# Designing a minibinder against a manganese ABC transporter ATPase

The target is a manganese ABC transporter ATPase from Actinomycetes.

Target sequence: MQLKVKDLHVSLGGREVLTGINLELSEGQLTGLIGPNGAGKTTLMRAILGLVKASSGSVELDGKRPQPGAIGYVPQLSLTEWTYPISVQELVATSFSGQKRRWRRRRAEEWRKVYAALETVELLDYRERPIAELSGGQKQRVVVARALATDPAVLLLDEPFTGLDYPNQDSLATLFSSLVGTGRAILMSSHDLPQAMDVCTDLVMLNRTVRAHGKPEELRDPQPWQETFQVGNDSSLLRVLGVI

Starting binder sequence: METPEEVIYQVNQIFFDYLLSGELEKPEEYMKEMLEIIEKALPVVEWKDEEEKRRVVERLREMVERFRERIEELR

Predicted structure:
């Protein structure tokens, strides 16, 4: 199983945000998408999902256009959404949006998938609880369950650790490692570079185009880091990461 | 034909479609669609009893109010 992004270009408001993106995601990979603010990380995820129209290029899953539900998405949600009166199972069920359905048959199948997704994130017993009653770590796991409900081959996670304490980050990282171990691929954006280097199997450096892609231990040349993050030869960032 | 659960499901779908759009689209169109679904569904919902109707109507009102508050926060 492999997702391929081929020569992808995206323009927003007359401005080219992504230029010539070539990227491959394979099962078993937890890929960290790193880069500065404004690098195009969220735009790339939305273009892969088809939520943003590319100017040119393509996205293929196993050589074909991705089918609905083949790519799960965990967006970066604000705390305002957590006051909305919705239960855990109802939030997960929103993953089946945007399709006309045959009521009785597809709803039963959808609920079975909702419960399976909640079991995967170990929140099945919480399925009837209002979201507002959950801890921040539990809330994030519910959003992950929502992305899993369609049984996707690929997960796109937009800043999934933001706002979590270290124990919840570690717990969530363990979950992601387990999910790729069952034949999925994950693309995870992050601003926490040491954590991304520790958790991810490989890294993609993005600043409008792919500057480098490789395993953390292989990314020792300072130049791609300097180009991506626009830092000099004697950067404190590069010293902290152990690149220099 | 309509159940309370289906009305809640449809309202939730509209709210999350707006959130997933990145909140850059016209929120008024999403709110209009949400209100139309509620208006068309309430007369034809098969209620178990008056208590269920009261609970669901109140919950739908809260959903609309939370969305309205979200729209005003973005202004």
């Amino acid at each position: 199983m492999q997702l391929k992004v081929k020569d992808l270009h995206v323009s927003l408001g007359g401005r080219e945000v992504l230029t010539g993106i070539n990227l491959e995601l394979s099962e078993g990979q937890l890929t960290g998408l790193i880069g500065p603010n404004g690098a195009g990380k969220t735009t790339l995820m939305r273009a892969i999902l088809g939520l943003v129209k590319a100017s040119s290029g393509s996205v293929e899953l196993d050589g074909k256009r991705p089918q609905p539900g083949a790519i799960g998405y965990v967006p970066q949600l604000s705390l305002t959404e957590w006051t909305y009166p919705i239960s855990v199972q109802e939030l997960v069920a929103t993953s089946f949006s945007g399709q006309k359905r045959r009521w009785r048959r597809r709803r039963a199948e959808e609920w079975r998938k909702v419960y399976a997704a909640l079991e995967t994130v170990e929140l099945l017993d919480y399925r009837e609880r209002p979201i507002a009653e959950l801890s921040g770590g539990q809330k994030q796991r519910v959003v992950v369950a929502r992305a899993l409900a369609t049984d996707p081959a690929v997960l796109l996670l937009d800043e999934p650790f933001t706002g979590l304490d270290y124990p919840n980050q570690d717990s969530l990282a363990t979950l992601f490692s387990s999910l790729v171990g069952t034949g999925r691929a994950i693309l995870m954006s992050s601003h926490d570079l040491p954590q991304a280097m520790d958790v991810c199997t490989d890294l993609v450096m993005l600043n409008r185009t792919v500057r480098a892609h490789g395993k953390p231990e292989e990314l020792r040349d300072p130049q791609p880091w300097q180009e991506t993050f626009q830092v000099g030869n004697d950067s404190s960032l590069l010293r902290v990461l152990g690149v220099i | 034909m309509e159940t309370p659960e289906e009305v809640i499901y449809q309202v939730n779908q509209i709210f999350f479609d707006y959130l997933l759009s990145g909140e850059l689209e016209k929120p008024e169109e999403y709110m209009k669609e949400m209100l139309e679904i509620i208006e068309k569904a309430l007369p034809v919902v098969e209620w178990k009893d008056e208590e269920e109707k009261r609970r669901v109507v109140e919950r739908l009102r809260e959903m609309v109010e939370r969305f309205r508050e979200r729209i005003e926060e973005l202004r």

All structures and changes in binding described here are computed predictions, not measurements.

## Helices 1 and 2

The starting binder is the first reference. The swap Y9S, in helix 1, removes a ring that lies against target A93 and R107 and hydrogen bonds to target R101. Predicted binding strength seems level with the reference. Serine finds no lasting partner, the binder shifts, and binder F16 reaches target W82 while several other contacts lapse. The rearrangement may offset the loss of the ring. The reference keeps Y9.

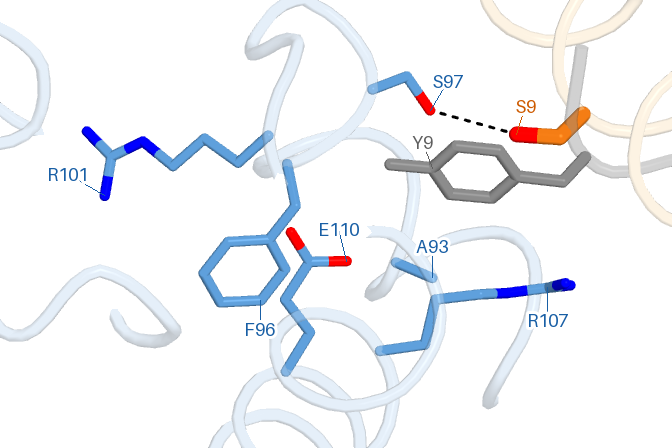
Y9S is shown near target A93, R101 and R107, with the old side chain gray, the new one orange and target residues blue. Throughout, dashed lines are the polar contacts of just the one model drawn; the discussion ignores those that don't recur across predictions.

I37A shortens a helix 2 side chain that has no regular contact with the target. Predicted binding worsens sharply. The binder can no longer be placed reliably, perhaps because isoleucine helps hold its helices together and alanine leaves a cavity. I37 stays.

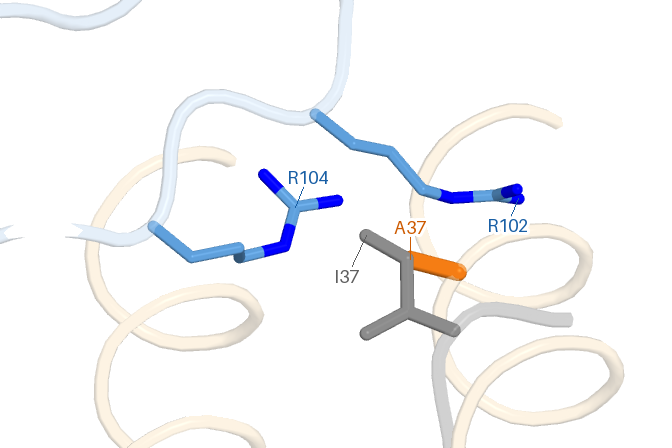
I37A is shown with target R102 and R104.

D17S/G22Y alters a helix 1 aspartate that hydrogen bonds to target S97 and a loop glycine that grazes target R46. According to the structural model, the pair greatly decreases binding. No dependable binding position emerges, and both swaps are dropped. The loop may need glycine's flexibility, but the two effects cannot be separated.

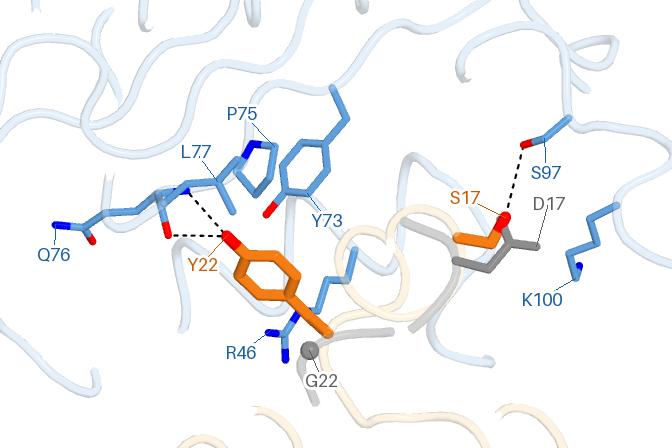
D17S/G22Y is shown with target residues including R46, Y73 and S97.

M31F replaces a helix 2 methionine with no lasting target partner. Predicted binding strength appears lower than for the reference. Phenylalanine has no partner either, so the contacts offer no explanation, although a rigid ring might fit poorly within the binder. M31 remains.

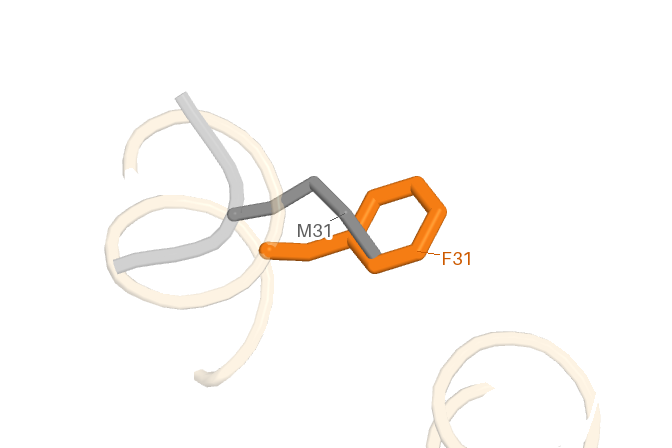
M31F is shown with no target residue close enough to draw.

In helix 1, I8N changes an isoleucine that only brushes target E90. Modelled binding worsens greatly, and the binder's placement becomes uncertain. Since the old contact is so light, a plausible cause is that polar asparagine disturbs the binder's own hydrophobic packing. The swap is discarded.

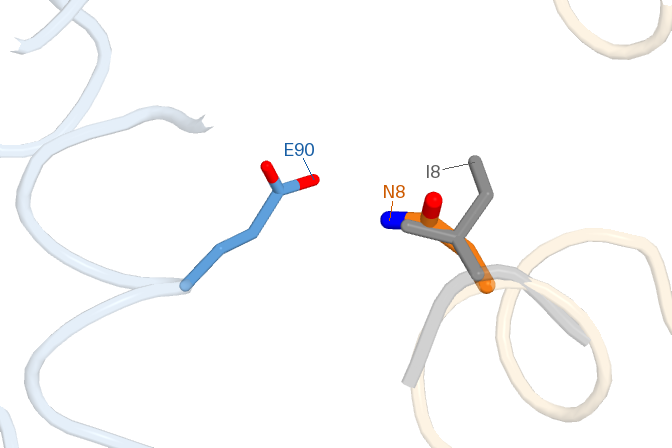
I8N is shown beside target E90, with the variant laid onto the reference pose.

E5F puts an aromatic ring in place of a helix 1 glutamate that makes no consistent target contact. The model predicts that this greatly decreases binding. It finds no convincing arrangement for the complex, possibly because negative charge suits a position near target R107 better than hydrophobic bulk does. E5 is retained.

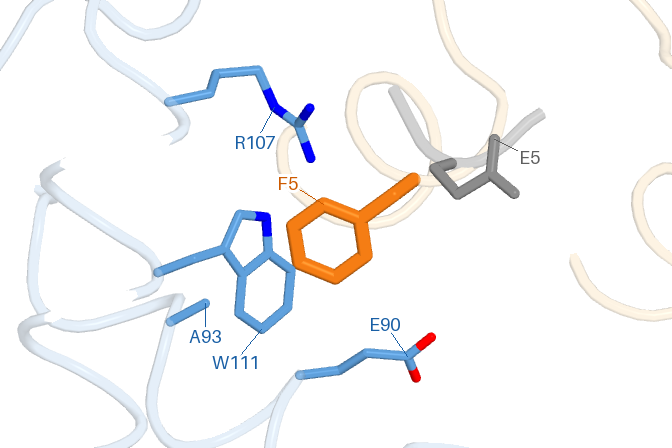
E5F is shown with target E90, A93, R107 and W111.

## Acidic side chains on helices 1 and 3

E6D shortens the helix 1 glutamate that forms a salt bridge with target R107. Computed binding strength seems about equal to that of the reference. Aspartate rests against target W103, and the binder shifts, bringing its F15 and F16 onto target W82 but losing contacts with target S78 and E81. These changes may cancel out. The reference is unchanged.

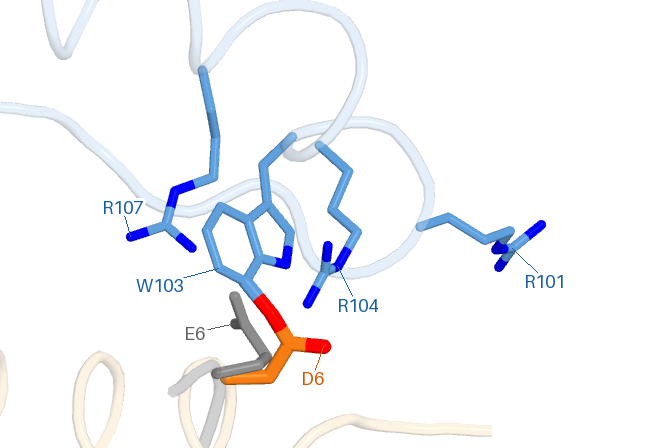
E6D is shown with target R101, W103, R104 and R107.

E73Q neutralizes a helix 3 residue that hydrogen bonds to target T80. Predicted binding holds. Glutamine only skims T80, suggesting that the bond contributes little. Elsewhere, binder E6 trades its salt bridge for contact with target R105, and binder Y9 meets target R106. The swap is not adopted.

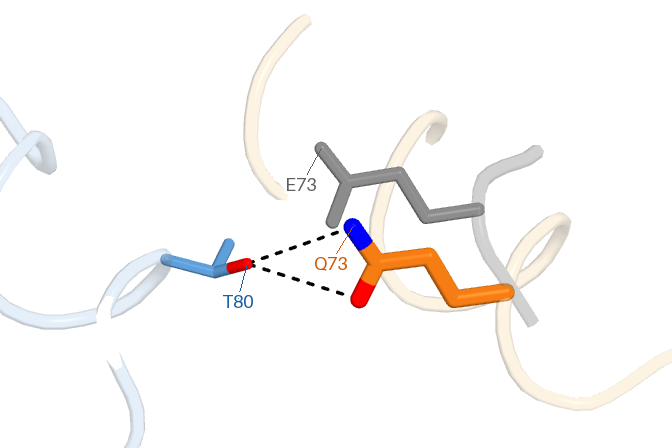
E73Q is shown beside target T80.

## Contacts with the target's loops

Y9H/R66A changes two helices at once. Binder Y9 touches target A93, R101 and R107, while binder R66, in helix 3, lies along target T83 and Y84. According to the model, the pair increases binding. In a shifted pose, binder H9 hydrogen bonds to the backbone of target F96 and meets target G98 and W103, while binder A66 still touches target Y84. Binder F15 and L19 also gain contact with target W82. A compact, polar ring may suit the target's loop, though this variant alone cannot credit either swap. It becomes the reference.

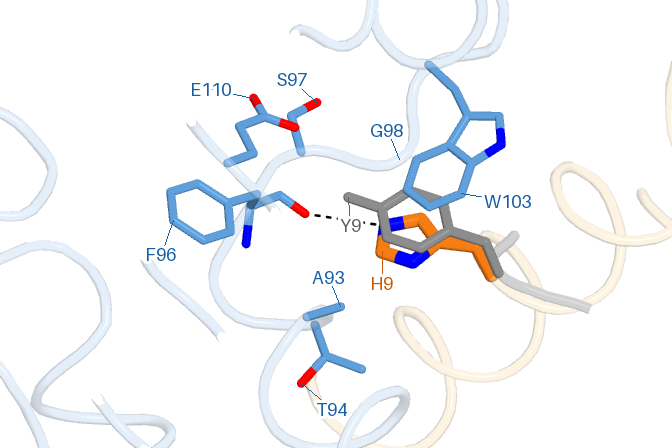
Y9H is shown with target residues including A93, F96, G98 and W103.

M63K replaces a helix 3 methionine that rests on target Y84 and P85. Predicted binding strength seems higher than for the reference. Lysine keeps both contacts and hydrogen bonds to the backbone of target P85, as binder R59 gives up its own bond there. Its slender chain probably packs much as methionine does, while its tip donates to the carbonyl. K63 is carried forward.

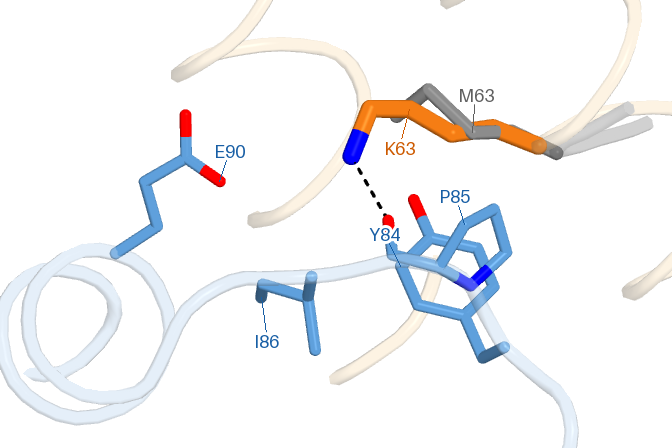
M63K is shown with target Y84, P85, I86 and E90.

E2R reverses a charge in the binder's N-terminal loop, where glutamate forms a salt bridge with target K100. Modelled binding holds steady. Arginine finds no regular partner, but binder E5 now pairs with target R107, which may compensate. The reference keeps E2.

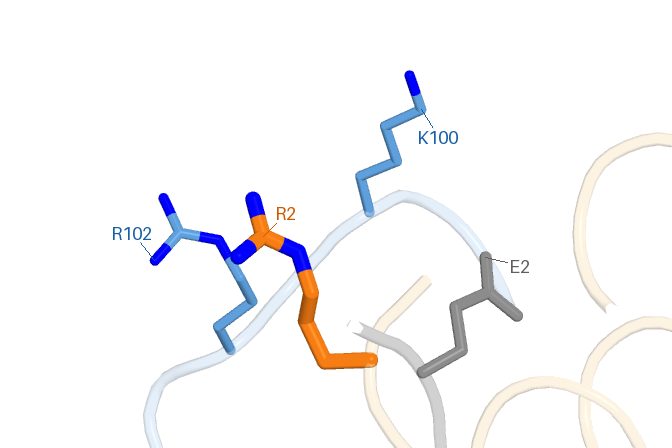
E2R is shown with target K100 and R102.

H9Y restores the original tyrosine. In the current reference, the histidine touches target A93 and hydrogen bonds to the backbone of target F96 and G98. In the model, the reversal decreases binding. Tyrosine keeps the A93 contact but makes neither bond. Since serine earlier matched tyrosine, reaching the target backbone appears to matter more here than bulk. H9 stays, now with evidence of its own contribution.

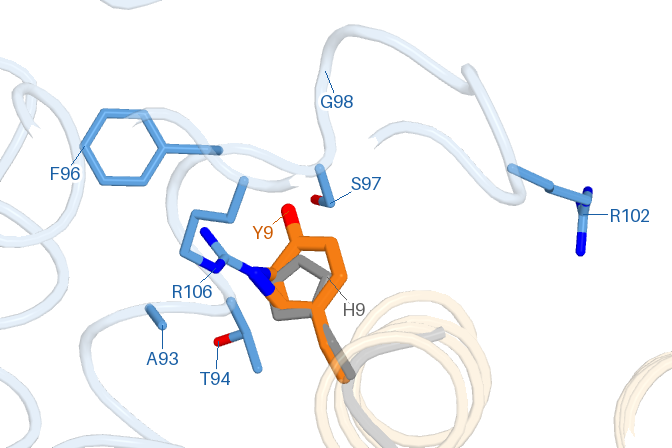
H9Y is shown with target residues including A93, F96 and G98.

K63R keeps the positive charge of the lysine that contacts target Y84 and P85 and bonds to the P85 backbone. Computed binding strength seems lower than for the reference. Arginine preserves all these interactions and adds a salt bridge to target E90, so the contacts do not explain the decline. Its broad, flat tip may simply fit less comfortably. K63 remains.

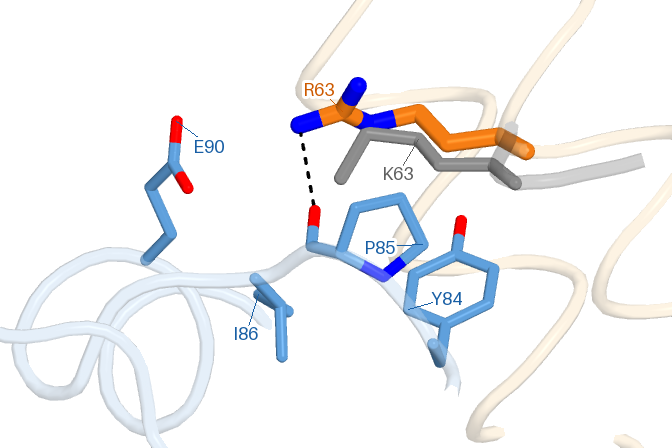
K63R is shown with target Y84, P85, I86 and E90.

## Along the face of helix 1

L20Y enlarges a side chain that sits against target Y73 and P75. Predicted binding improves. Tyrosine keeps both partners and extends to target R146, adding packing and a hydrogen bond, while its backbone bonds to target R46. Binder R70 also gains a salt bridge with target E81. The larger ring probably covers this patch more fully, and Y20 joins the reference.

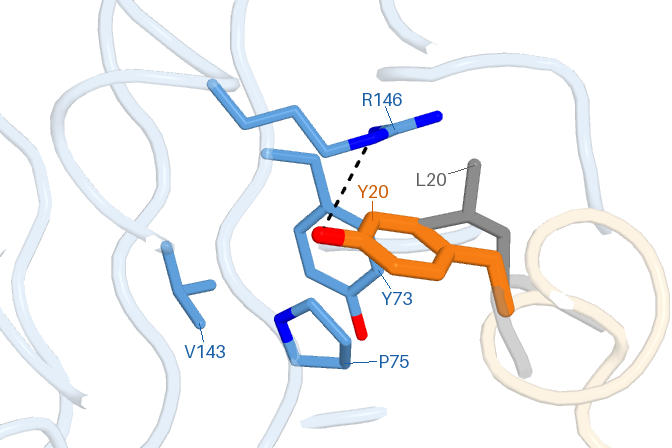
L20Y is shown with target Y73, P75, V143 and R146.

F15Y adds a hydroxyl to the ring that leans on target Y84. According to the structural model, this increases binding. The ring keeps the same partner, and a few contacts disappear elsewhere, including the hydrogen bond from binder Y20 to target R146. The contacts thus leave the gain unexplained, though a hydroxyl might suit a partly exposed site. This variant becomes the reference.

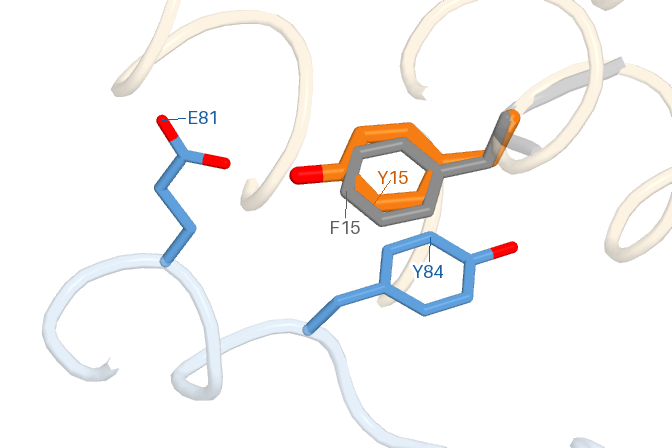
F15Y is shown with target E81 and Y84.

Q13I replaces a glutamine that hydrogen bonds to the backbone of target G98. Predicted binding strength appears far lower than for the reference. The binder takes a different pose, with isoleucine against target I86. A hydrocarbon side chain cannot make the old bond, which probably helps align helix 1. Q13 is kept.

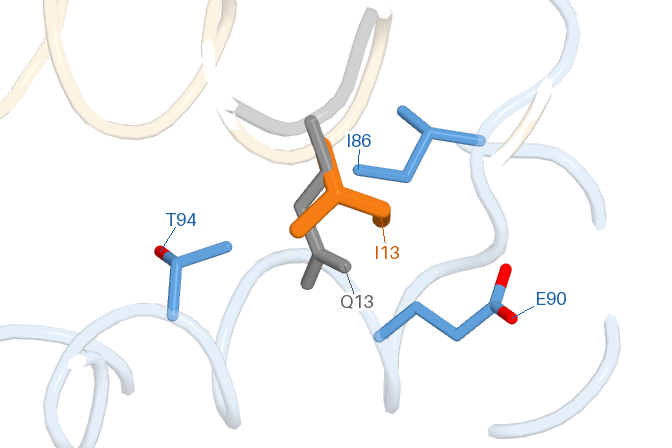
Q13I is shown with target I86, E90 and T94, with the reference binder laid onto the new pose.

E6D returns in a reference where the glutamate only grazes target R101. Computed binding holds. Aspartate forms a salt bridge with target R107, and binder Q10 meets target G98. Such a bridge may add little because water competes for both charges. The swap is not carried forward.

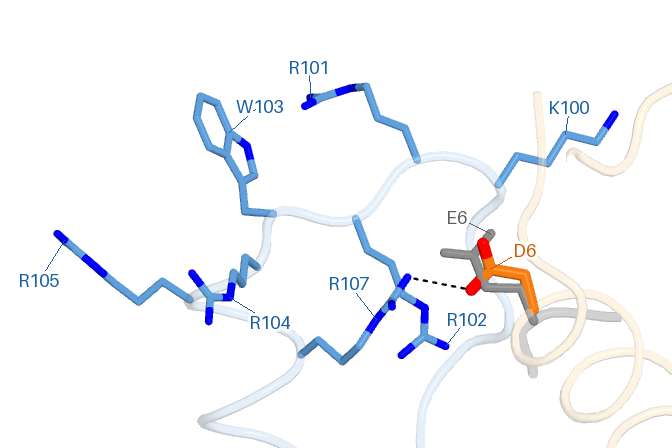
E6D is shown with target residues including R101, W103 and R107.

## The whole interface

The best design carries Y9H/F15Y/L20Y/M63K/R66A. It is predicted to bind far better than the starting binder, and its interface is modelled with confidence.

Final binder sequence: METPEEVIHQVNQIYFDYLYSGELEKPEEYMKEMLEIIEKALPVVEWKDEEEKRRVVERLREKVEAFRERIEELR

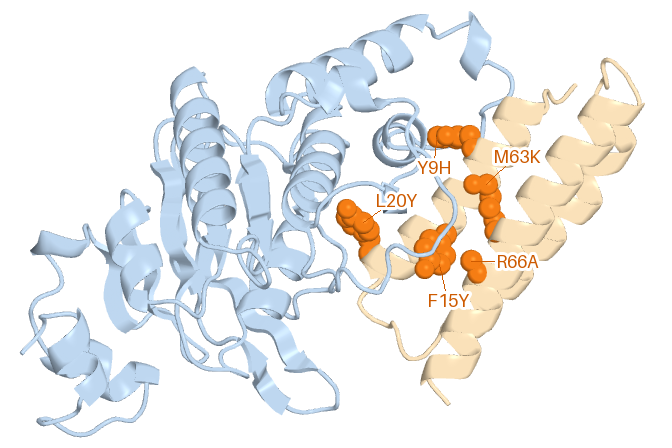
The final complex is shown with the target pale blue, the binder pale orange and side chains that differ from the start as orange spheres.

The predictions favor a helix 1 that combines polar and aromatic side chains. Binder H9 and Q13 hydrogen bond to the target backbone at F96 and G98. Tyrosine is preferred at binder position 15, against target Y84, and at position 20, against target Y73, P75 and R146. Binder N12 bonds to target Y84, and binder F16 sits among target W82, I86, L91 and T94, although neither is tested by a swap.

On helix 3, the predictions favor lysine over methionine or arginine at position 63, beside target Y84 and P85. Binder R59 and R70 pair with target E90 and E81, respectively. Alanine is accommodated at binder position 66, but its separate effect is unknown.

Changes to avoid, by these predictions, are a branched hydrophobic residue at binder position 13, phenylalanine at 5 or 31, the D17S/G22Y pair, and small or polar replacements such as I37A and I8N, even though those isoleucines hardly meet the target. Adjusting the acidic residues at binder positions 2, 6 and 73 brings no predicted gain.